Side-chain swaps in a nanobody against a DUF669 protein

The target was a DUF669 domain-containing protein from Dorea longicatena.

Target sequence: MLLQKLKAGIYTGKIKTYNTRRSNRTGLTYLNLTVTIKANGQKVDFQKSYCLDPGKNMDIIEIMEAVDGVDVDEEADFEKLYNHFFKVSIVYNKLGQPFIAELQVAEDFEVEEEDLF

Starting nanobody, numbered sequentially along the chain: QVKLEESGGGSVQAGGSLRLSCAASGHTSSYKYMGWFRQVPGKEREGVARINREYDIIWYADSVRDRFTISQDNAKNTVYLQMNSLKLEDTAIYYCTLFNSAGRMTVKYADVWGQGTQVTVSS

The two are predicted to dock like this:
Amino acid sequence: MLLQKLKAGIYTGKIKTYNTRRSNRTGLTYLNLTVTIKANGQKVDFQKSYCLDPGKNMDIIEIMEAVDGVDVDEEADFEKLYNHFFKVSIVYNKLGQPFIAELQVAEDFEVEEEDLF
Amino acid sequence: QVKLEESGGGSVQAGGSLRLSCAASGHTSSYKYMGWFRQVPGKEREGVARINREYDIIWYADSVRDRFTISQDNAKNTVYLQMNSLKLEDTAIYYCTLFNSAGRMTVKYADVWGQGTQVTVSS
């Protein structure tokens, strides 16, 4: 951001793409999301990762239950993430870098026409 | 172990105010959220409000938005719920919770529960 810094706050976002990857260092498997928000009339991309391993996957289970409507301990369909808008909470770390602190499925009443991409 | 101590419940006339407090003690650093559920007799527990303990990101149920205010004192591991313009339908047992998953505030993901404090609103 050169002249207009992104304000911390809640934005409407969409999932741009995802992948899953196993870390060679830790052996844990992650869902990696690229999330696009619309801020100041511009699209901005952020990364958000979720651990998929049992015992560490509570956040993604909650998201997928909202998206899919089924118990995700069977098999999650991450393609359904594309069908939803998200509330994207942006905060700054101690180094002054913005990141996603919370990602939640947006309810239909929470999405304004001006937020559509 | 982690304990939650609630206070501030009671009886009030409609249009009145109450302030609930909940102090957490024990090893609480692993919990990202603190908040309130309520249970009307004969109904399921429902989320009321919660706060992200690190970033102060707040969520309210639509039924309480603009009437209730959640806040925290991180130094005391305490959360407060200021309840204004109380209505008869706010009558419930209010439960303090600590938890790590705060999407839609579902009972399934609440990790630690207080014993509850009764709020009664009369006409």

All structures and binding outcomes here were predicted by computer, and none was measured.

The first variant carried R104Y in the binder's CDR3, and this form was predicted to grip the target more tightly than the starting design. The arginine had rested against target A66 and hydrogen-bonded through its backbone to target E62. The tyrosine lay against target E62, I63, A66 and Q104 and made a hydrogen bond to the backbone of target V105. A broad ring with a polar tip probably suited this meeting of helix and strand better than a flexible, charged chain, although binder D62 lost touch with target F109. This variant became the reference, the best design so far and the base for further swaps.

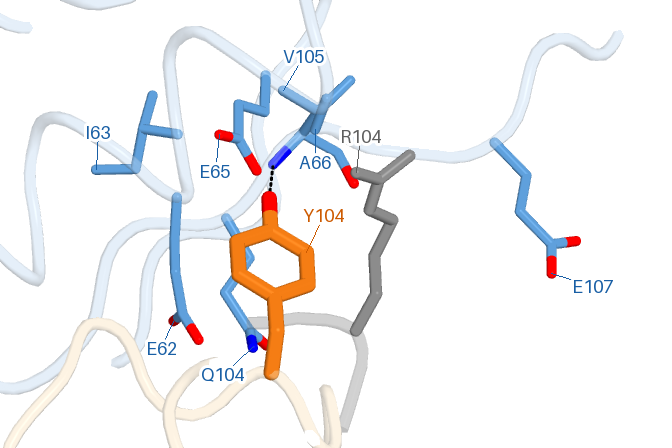
R104Y is shown with target E62, I63, A66, Q104 and V105, with the old side chain gray, the new one orange and target residues blue. Throughout, dashed lines are the polar contacts of just the one model drawn; the text goes by what most predictions agree on, which may be fewer bonds.

Binding-wise, the variant with I57V in CDR2 and Y104F was predicted to be badly impaired. The valine still touched target E102 and also met target S89. The phenylalanine, lacking a hydroxyl, lost the bond to target V105 and the contacts with target I63 and A66, while binder Y33 lost its hydrogen bond to target E102. The hydroxyl may have anchored the ring, but the effects of the two swaps could not be separated.

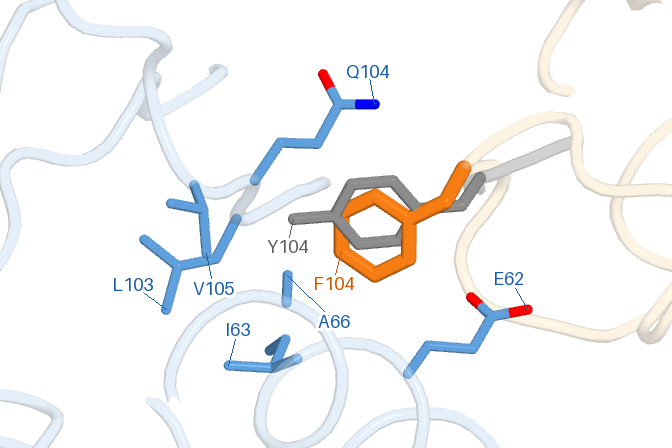
Y104F is shown with target E62, I63, A66, Q104 and V105.

The G103Y variant seemed, in the prediction, to bind far less strongly than the reference. This CDR3 glycine had hydrogen-bonded through its backbone to target Q104, and with tyrosine there the binder could not be placed reliably. The loop probably ran too close to the target for a ring to fit, or needed a bend that glycine adopts easily.

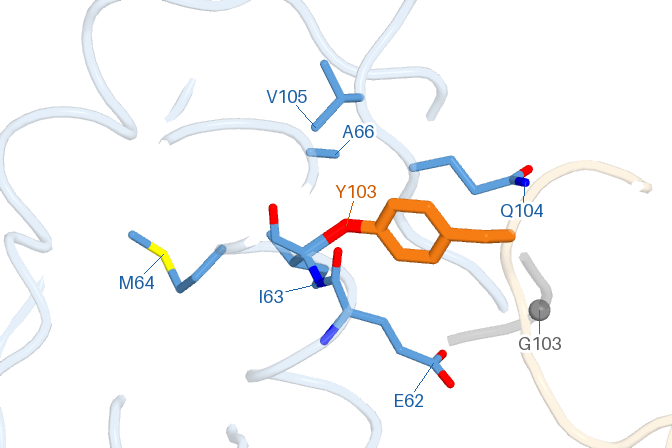
G103Y is shown with target E62, I63, A66 and Q104.

What K32R in CDR1 did, basically, was boost predicted binding. Both lysine and arginine formed a salt bridge with target D59, but arginine's flat, forked tip may have met the carboxylate with better geometry. Elsewhere, binder D62 regained target F109 and binder Y104 added a backbone hydrogen bond to target E62, while binder A102 slipped off target I63. K32R joined R104Y in the reference.

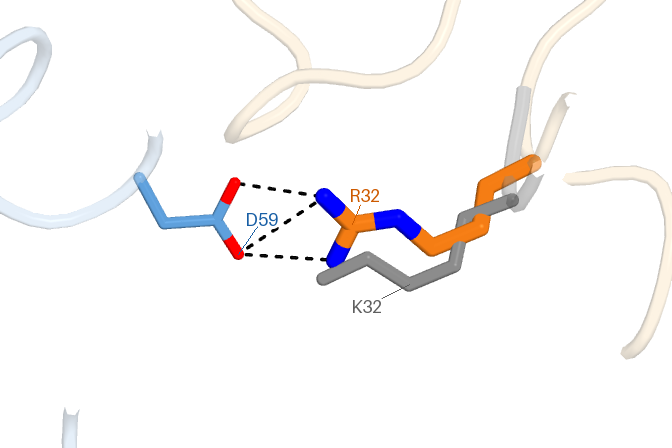
K32R is shown with target D59.

The form with Y33W in CDR1 and Y55R in CDR2 was predicted to grip the target far less tightly. Binder Y33 had leaned on target E102 and hydrogen-bonded to it, and binder Y55 had covered target V91, F99 and A101. No trustworthy bound arrangement emerged for the variant. Tryptophan lacks tyrosine's hydroxyl and arginine would bring charge to a nonpolar patch, so either swap could have been responsible.

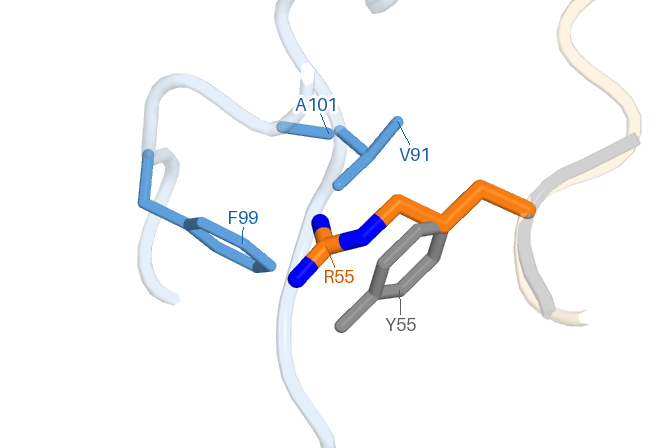
Y55R is shown with target V91, F99 and A101, with the variant laid onto the reference's pose.

With Y104R and Y109L together in CDR3, modelled binding was severely impaired. The restored arginine found a salt bridge with target E107 but gave up the ring's packing and its bond to target V105. The leucine still touched target M58 and E62, yet could not replace the hydrogen bond from binder Y109 to target E65. Binder A102 also lost its hold on target D59 and E62. The new charge pair was apparently too little compensation.

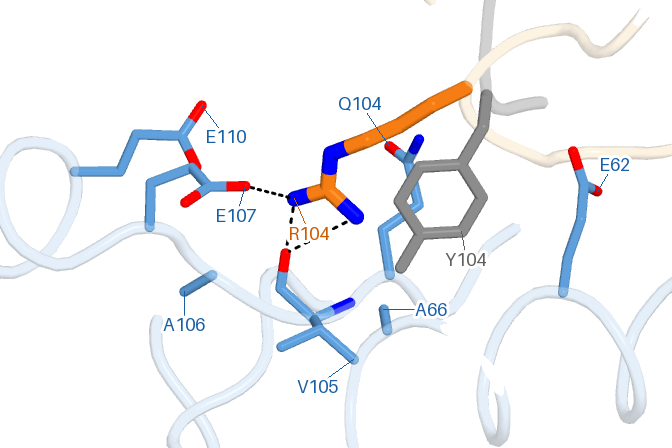
Y104R is shown with target E62, A66, Q104, V105 and E107.

It appeared from the modelling that the S101F variant bound less strongly than the reference. This CDR3 serine had hydrogen-bonded to target E62. Phenylalanine instead pressed against target M58 and D59, and neighbouring binder A102 lost contact with target D59. The bulky ring may have disturbed the loop's fit by more than its own packing was worth.

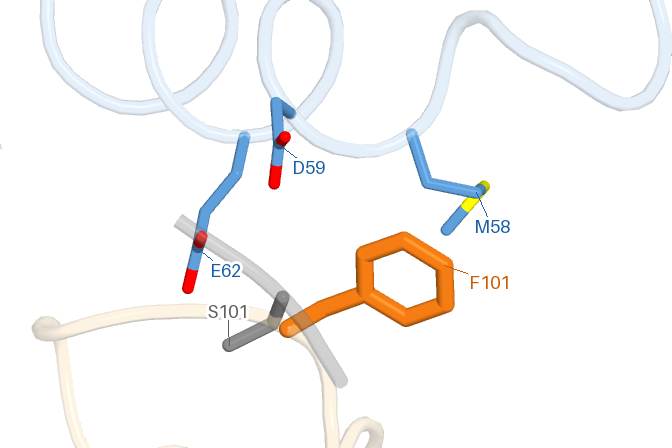
S101F is shown with target M58, D59 and E62.

What Y109L did on its own was sharply reduce predicted binding. Again the leucine kept contact with target M58 and E62 but lost the hydrogen bond to target E65. Again binder A102 came away from target D59 and E62, while binder G103 gained a backbone bond to the latter. This swap was therefore enough for a large loss without Y104R. Tyrosine's reach and hydroxyl probably helped seat the loop against the target's helix.

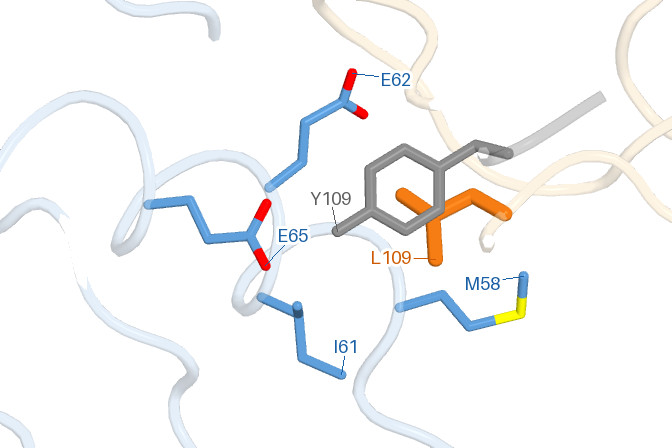
Y109L is shown with target M58, I61, E62 and E65.

The Y55W form was expected to grip the target about as tightly as the reference. Tryptophan covered target V91, F99 and A101 just as tyrosine had, and binder A102 gained a backbone hydrogen bond to target Q104. This nonpolar strand surface seemed to accept either aromatic side chain. The reference stayed as it was.

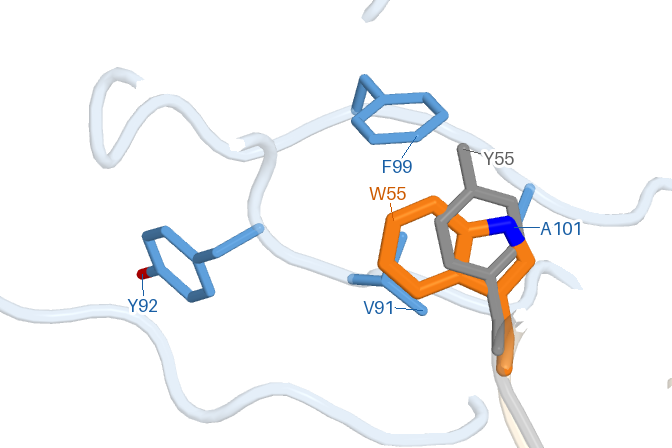
Y55W is shown with target V91, Y92, F99 and A101.

Binding-wise, the A110V variant was computed to be essentially unchanged. Neither alanine nor valine at this CDR3 position made lasting contact with the target, so the added bulk presumably had nothing to act on. The swap was not kept.

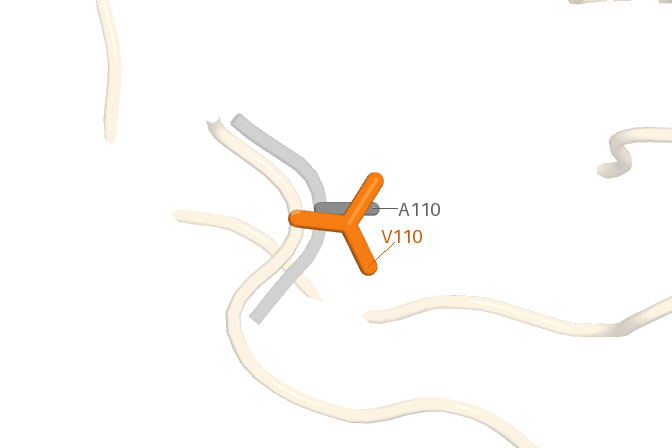
A110V is shown, with no target residue near enough to be drawn.

The variant with N52Q and Y55I, both in CDR2, seemed in the model to bind far less strongly than the reference. Glutamine only grazed target E102, to which asparagine had hydrogen-bonded, and isoleucine only brushed target V91 and A101. The binder shifted, and its I57, D62 and A102 lost their packing against target S89, F109 and E62, respectively. Keeping an amide and a hydrophobic group was apparently insufficient when length and shape changed, though neither swap was tested alone.

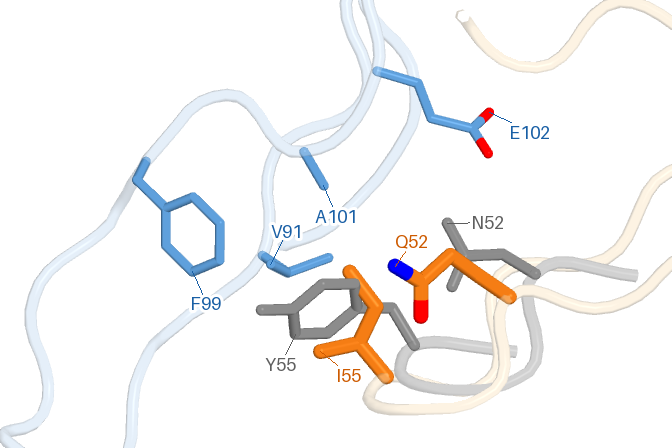
N52Q and Y55I are shown with target V91, F99, A101 and E102.

What Y55W and S101G did together was boost predicted binding. Tryptophan again lay on target V91, F99 and A101. Glycine gave up serine's hydrogen bond to target E62 and made only faint contact itself, but adjacent binder A102 gained packing on target I63 and a backbone bond to target Q104. Binder A102 and Y104 each lost some contact with target E62, and binder Y33 lost its hydrogen bond to target E102.

Because Y55W alone had made little difference to the same reference, the gain seemed to require S101G, either by itself or in partnership with the tryptophan. Removing the side chain may have let CDR3 settle more comfortably. Both swaps entered the reference, alongside K32R and R104Y.

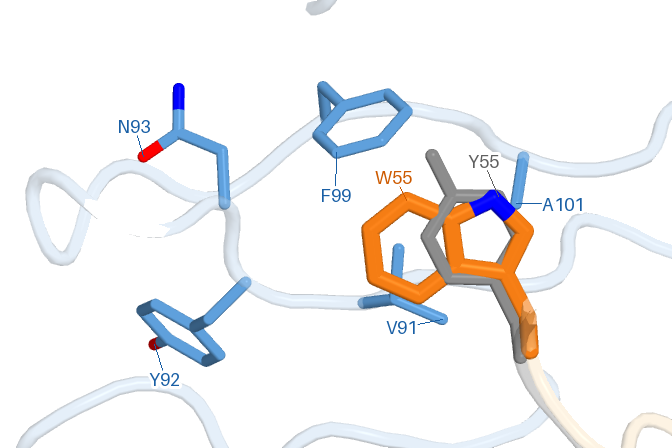
Y55W is shown with target V91, Y92, N93, F99 and A101.

The form carrying N52T and Y109A was predicted to hold the target less tightly. Threonine lost the hydrogen bond to target E102. Alanine scarcely reached target E62, whereas tyrosine had spanned target M58, E62 and E65 and bonded to the last. Binder Y33 traded packing on target E102 for a hydrogen bond to it. Each swap removed a bond to a glutamate, so both may have contributed.

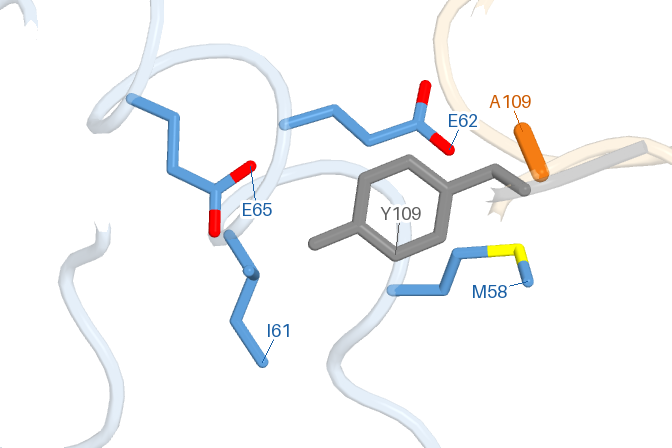
Y109A is shown with target M58, I61, E62 and E65.

For the variant with W55Y and I58T in CDR2, computed binding was about unchanged. Tyrosine covered the same patch of target V91, F99 and A101, neither residue at binder position 58 engaged the target steadily, and binder Y33 regained its bond to target E102. This supported the view that the glycine had mattered more than the tryptophan in the earlier pair. The reference kept W55 and I58.

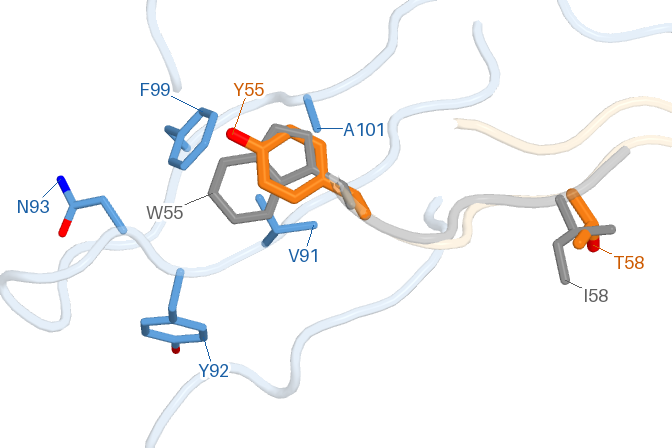
W55Y and I58T are shown with target V91, F99 and A101.

The variant combining R32F and G101D appeared, by prediction, to bind far less strongly than the reference. It had no dependable bound position, so any explanation rested on the old contacts. Phenylalanine could not keep arginine's salt bridge with target D59, and aspartate would put a negative charge where glycine had skimmed target M58, D59 and E62. Both changes plausibly worked against this acidic helix.

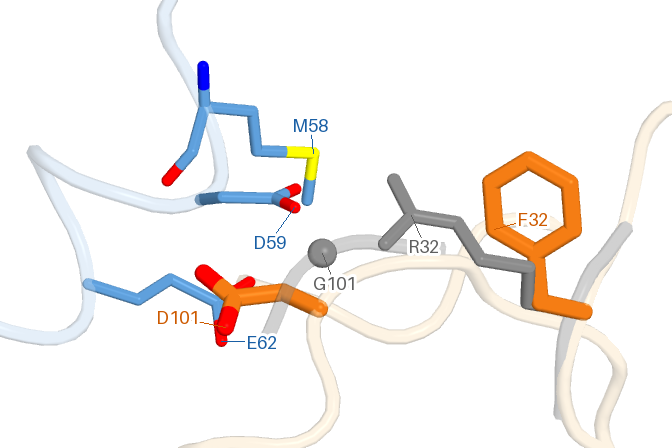
R32F and G101D are shown with target M58, D59 and E62, with the variant laid onto the reference's pose.

What Y104P did was greatly reduce predicted binding, leaving no convincing placement on the target. Proline could supply neither tyrosine's broad contact with target E62, I63, A66 and Q104 nor its bond to target V105. It also restricts the backbone and lacks an amide hydrogen, which may have distorted a loop that bound partly through its main chain.

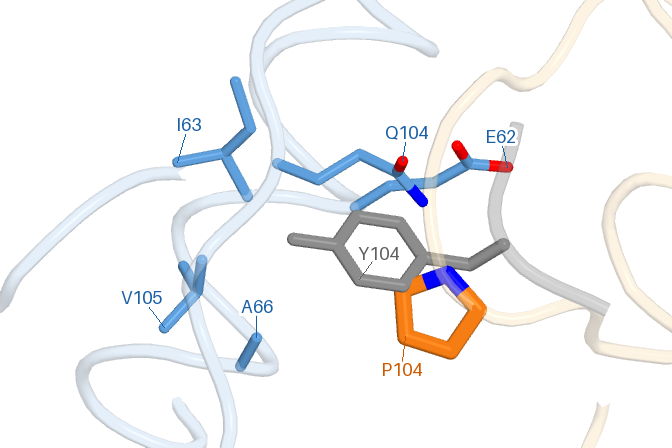
Y104P is shown with target E62, I63, A66, Q104 and V105.

The form with R32N and Y33L in CDR1 was modelled as gripping the target far less tightly. Asparagine made no lasting contact where arginine had paired with target D59, and leucine hardly met target E102, on which tyrosine had rested. The shorter side chains apparently left CDR1 with little purchase, though the share due to each was unknown.

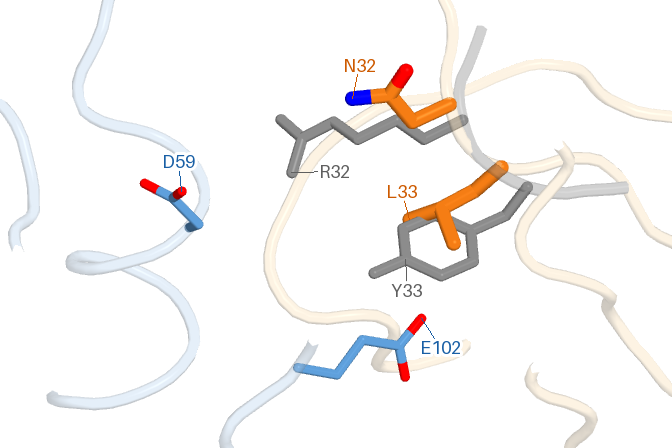
R32N and Y33L are shown with target D59 and E102.

Binding-wise, the N100S variant was predicted to be much the same as the reference. This CDR3 asparagine had only brushed target M58 and E62, and serine brushed just the latter. Binder Y33 regained its bond to target E102 and binder A102 its packing on target E62, without evident benefit. The swap was not carried forward.

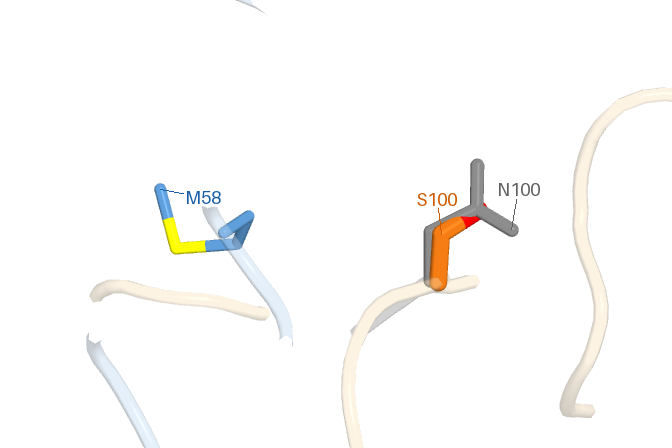
N100S is shown with target M58.

The N100T variant seemed, in the prediction, to bind about as strongly as the reference. Threonine made the same glancing contact with target M58 and E62 as asparagine, and binder Y33 and A102 gained the same contacts as with serine. The position probably lay too near the edge of the interface for these small polar residues to differ, and the reference kept N100.

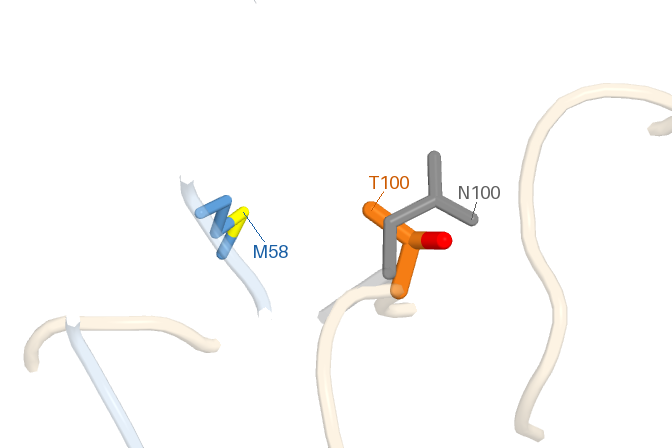
N100T is shown with target M58.

The best design overall carried K32R, Y55W, S101G and R104Y. It was predicted to bind far more strongly than the starting nanobody, and its interface was modelled with confidence.

Final sequence: QVKLEESGGGSVQAGGSLRLSCAASGHTSSYRYMGWFRQVPGKEREGVARINREWDIIWYADSVRDRFTISQDNAKNTVYLQMNSLKLEDTAIYYCTLFNGAGYMTVKYADVWGQGTQVTVSS

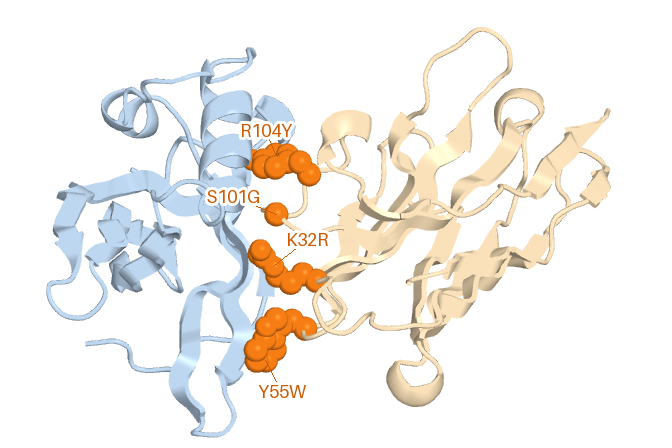
The whole final complex is shown with the target pale blue, the binder pale orange and the side chains that differ from the start as orange spheres.

Along the target's acidic helix, the predictions favored tyrosines at binder positions 104 and 109, each combining ring packing with a hydrogen bond, to the backbone of target V105 and to target E65, respectively. They favored arginine over lysine at binder position 32, opposite target D59, and glycines at binder positions 101 and 103, where CDR3 approached closely and bonded through its backbone.

On the target's strands, they favored tyrosine or tryptophan at binder position 55 to cover target V91, F99 and A101. They also favored keeping binder Y33 and N52 around target E102, although these were only changed in paired swaps. The salt bridges from binder R50 to target E102 and from binder K108 to target E65 were present at both start and finish but went untested. Modest swaps at binder positions 58, 100 and 110 made little difference.

The predictions argued against bulky rings at binder positions 101 and 103, proline at 104 and leucine at 109. Less directly, the paired swaps argued against removing the binder's positive charge at 32, its aromatic ring at 55 or its hydroxyl at 104, and against adding a negative charge beside the target's acidic helix.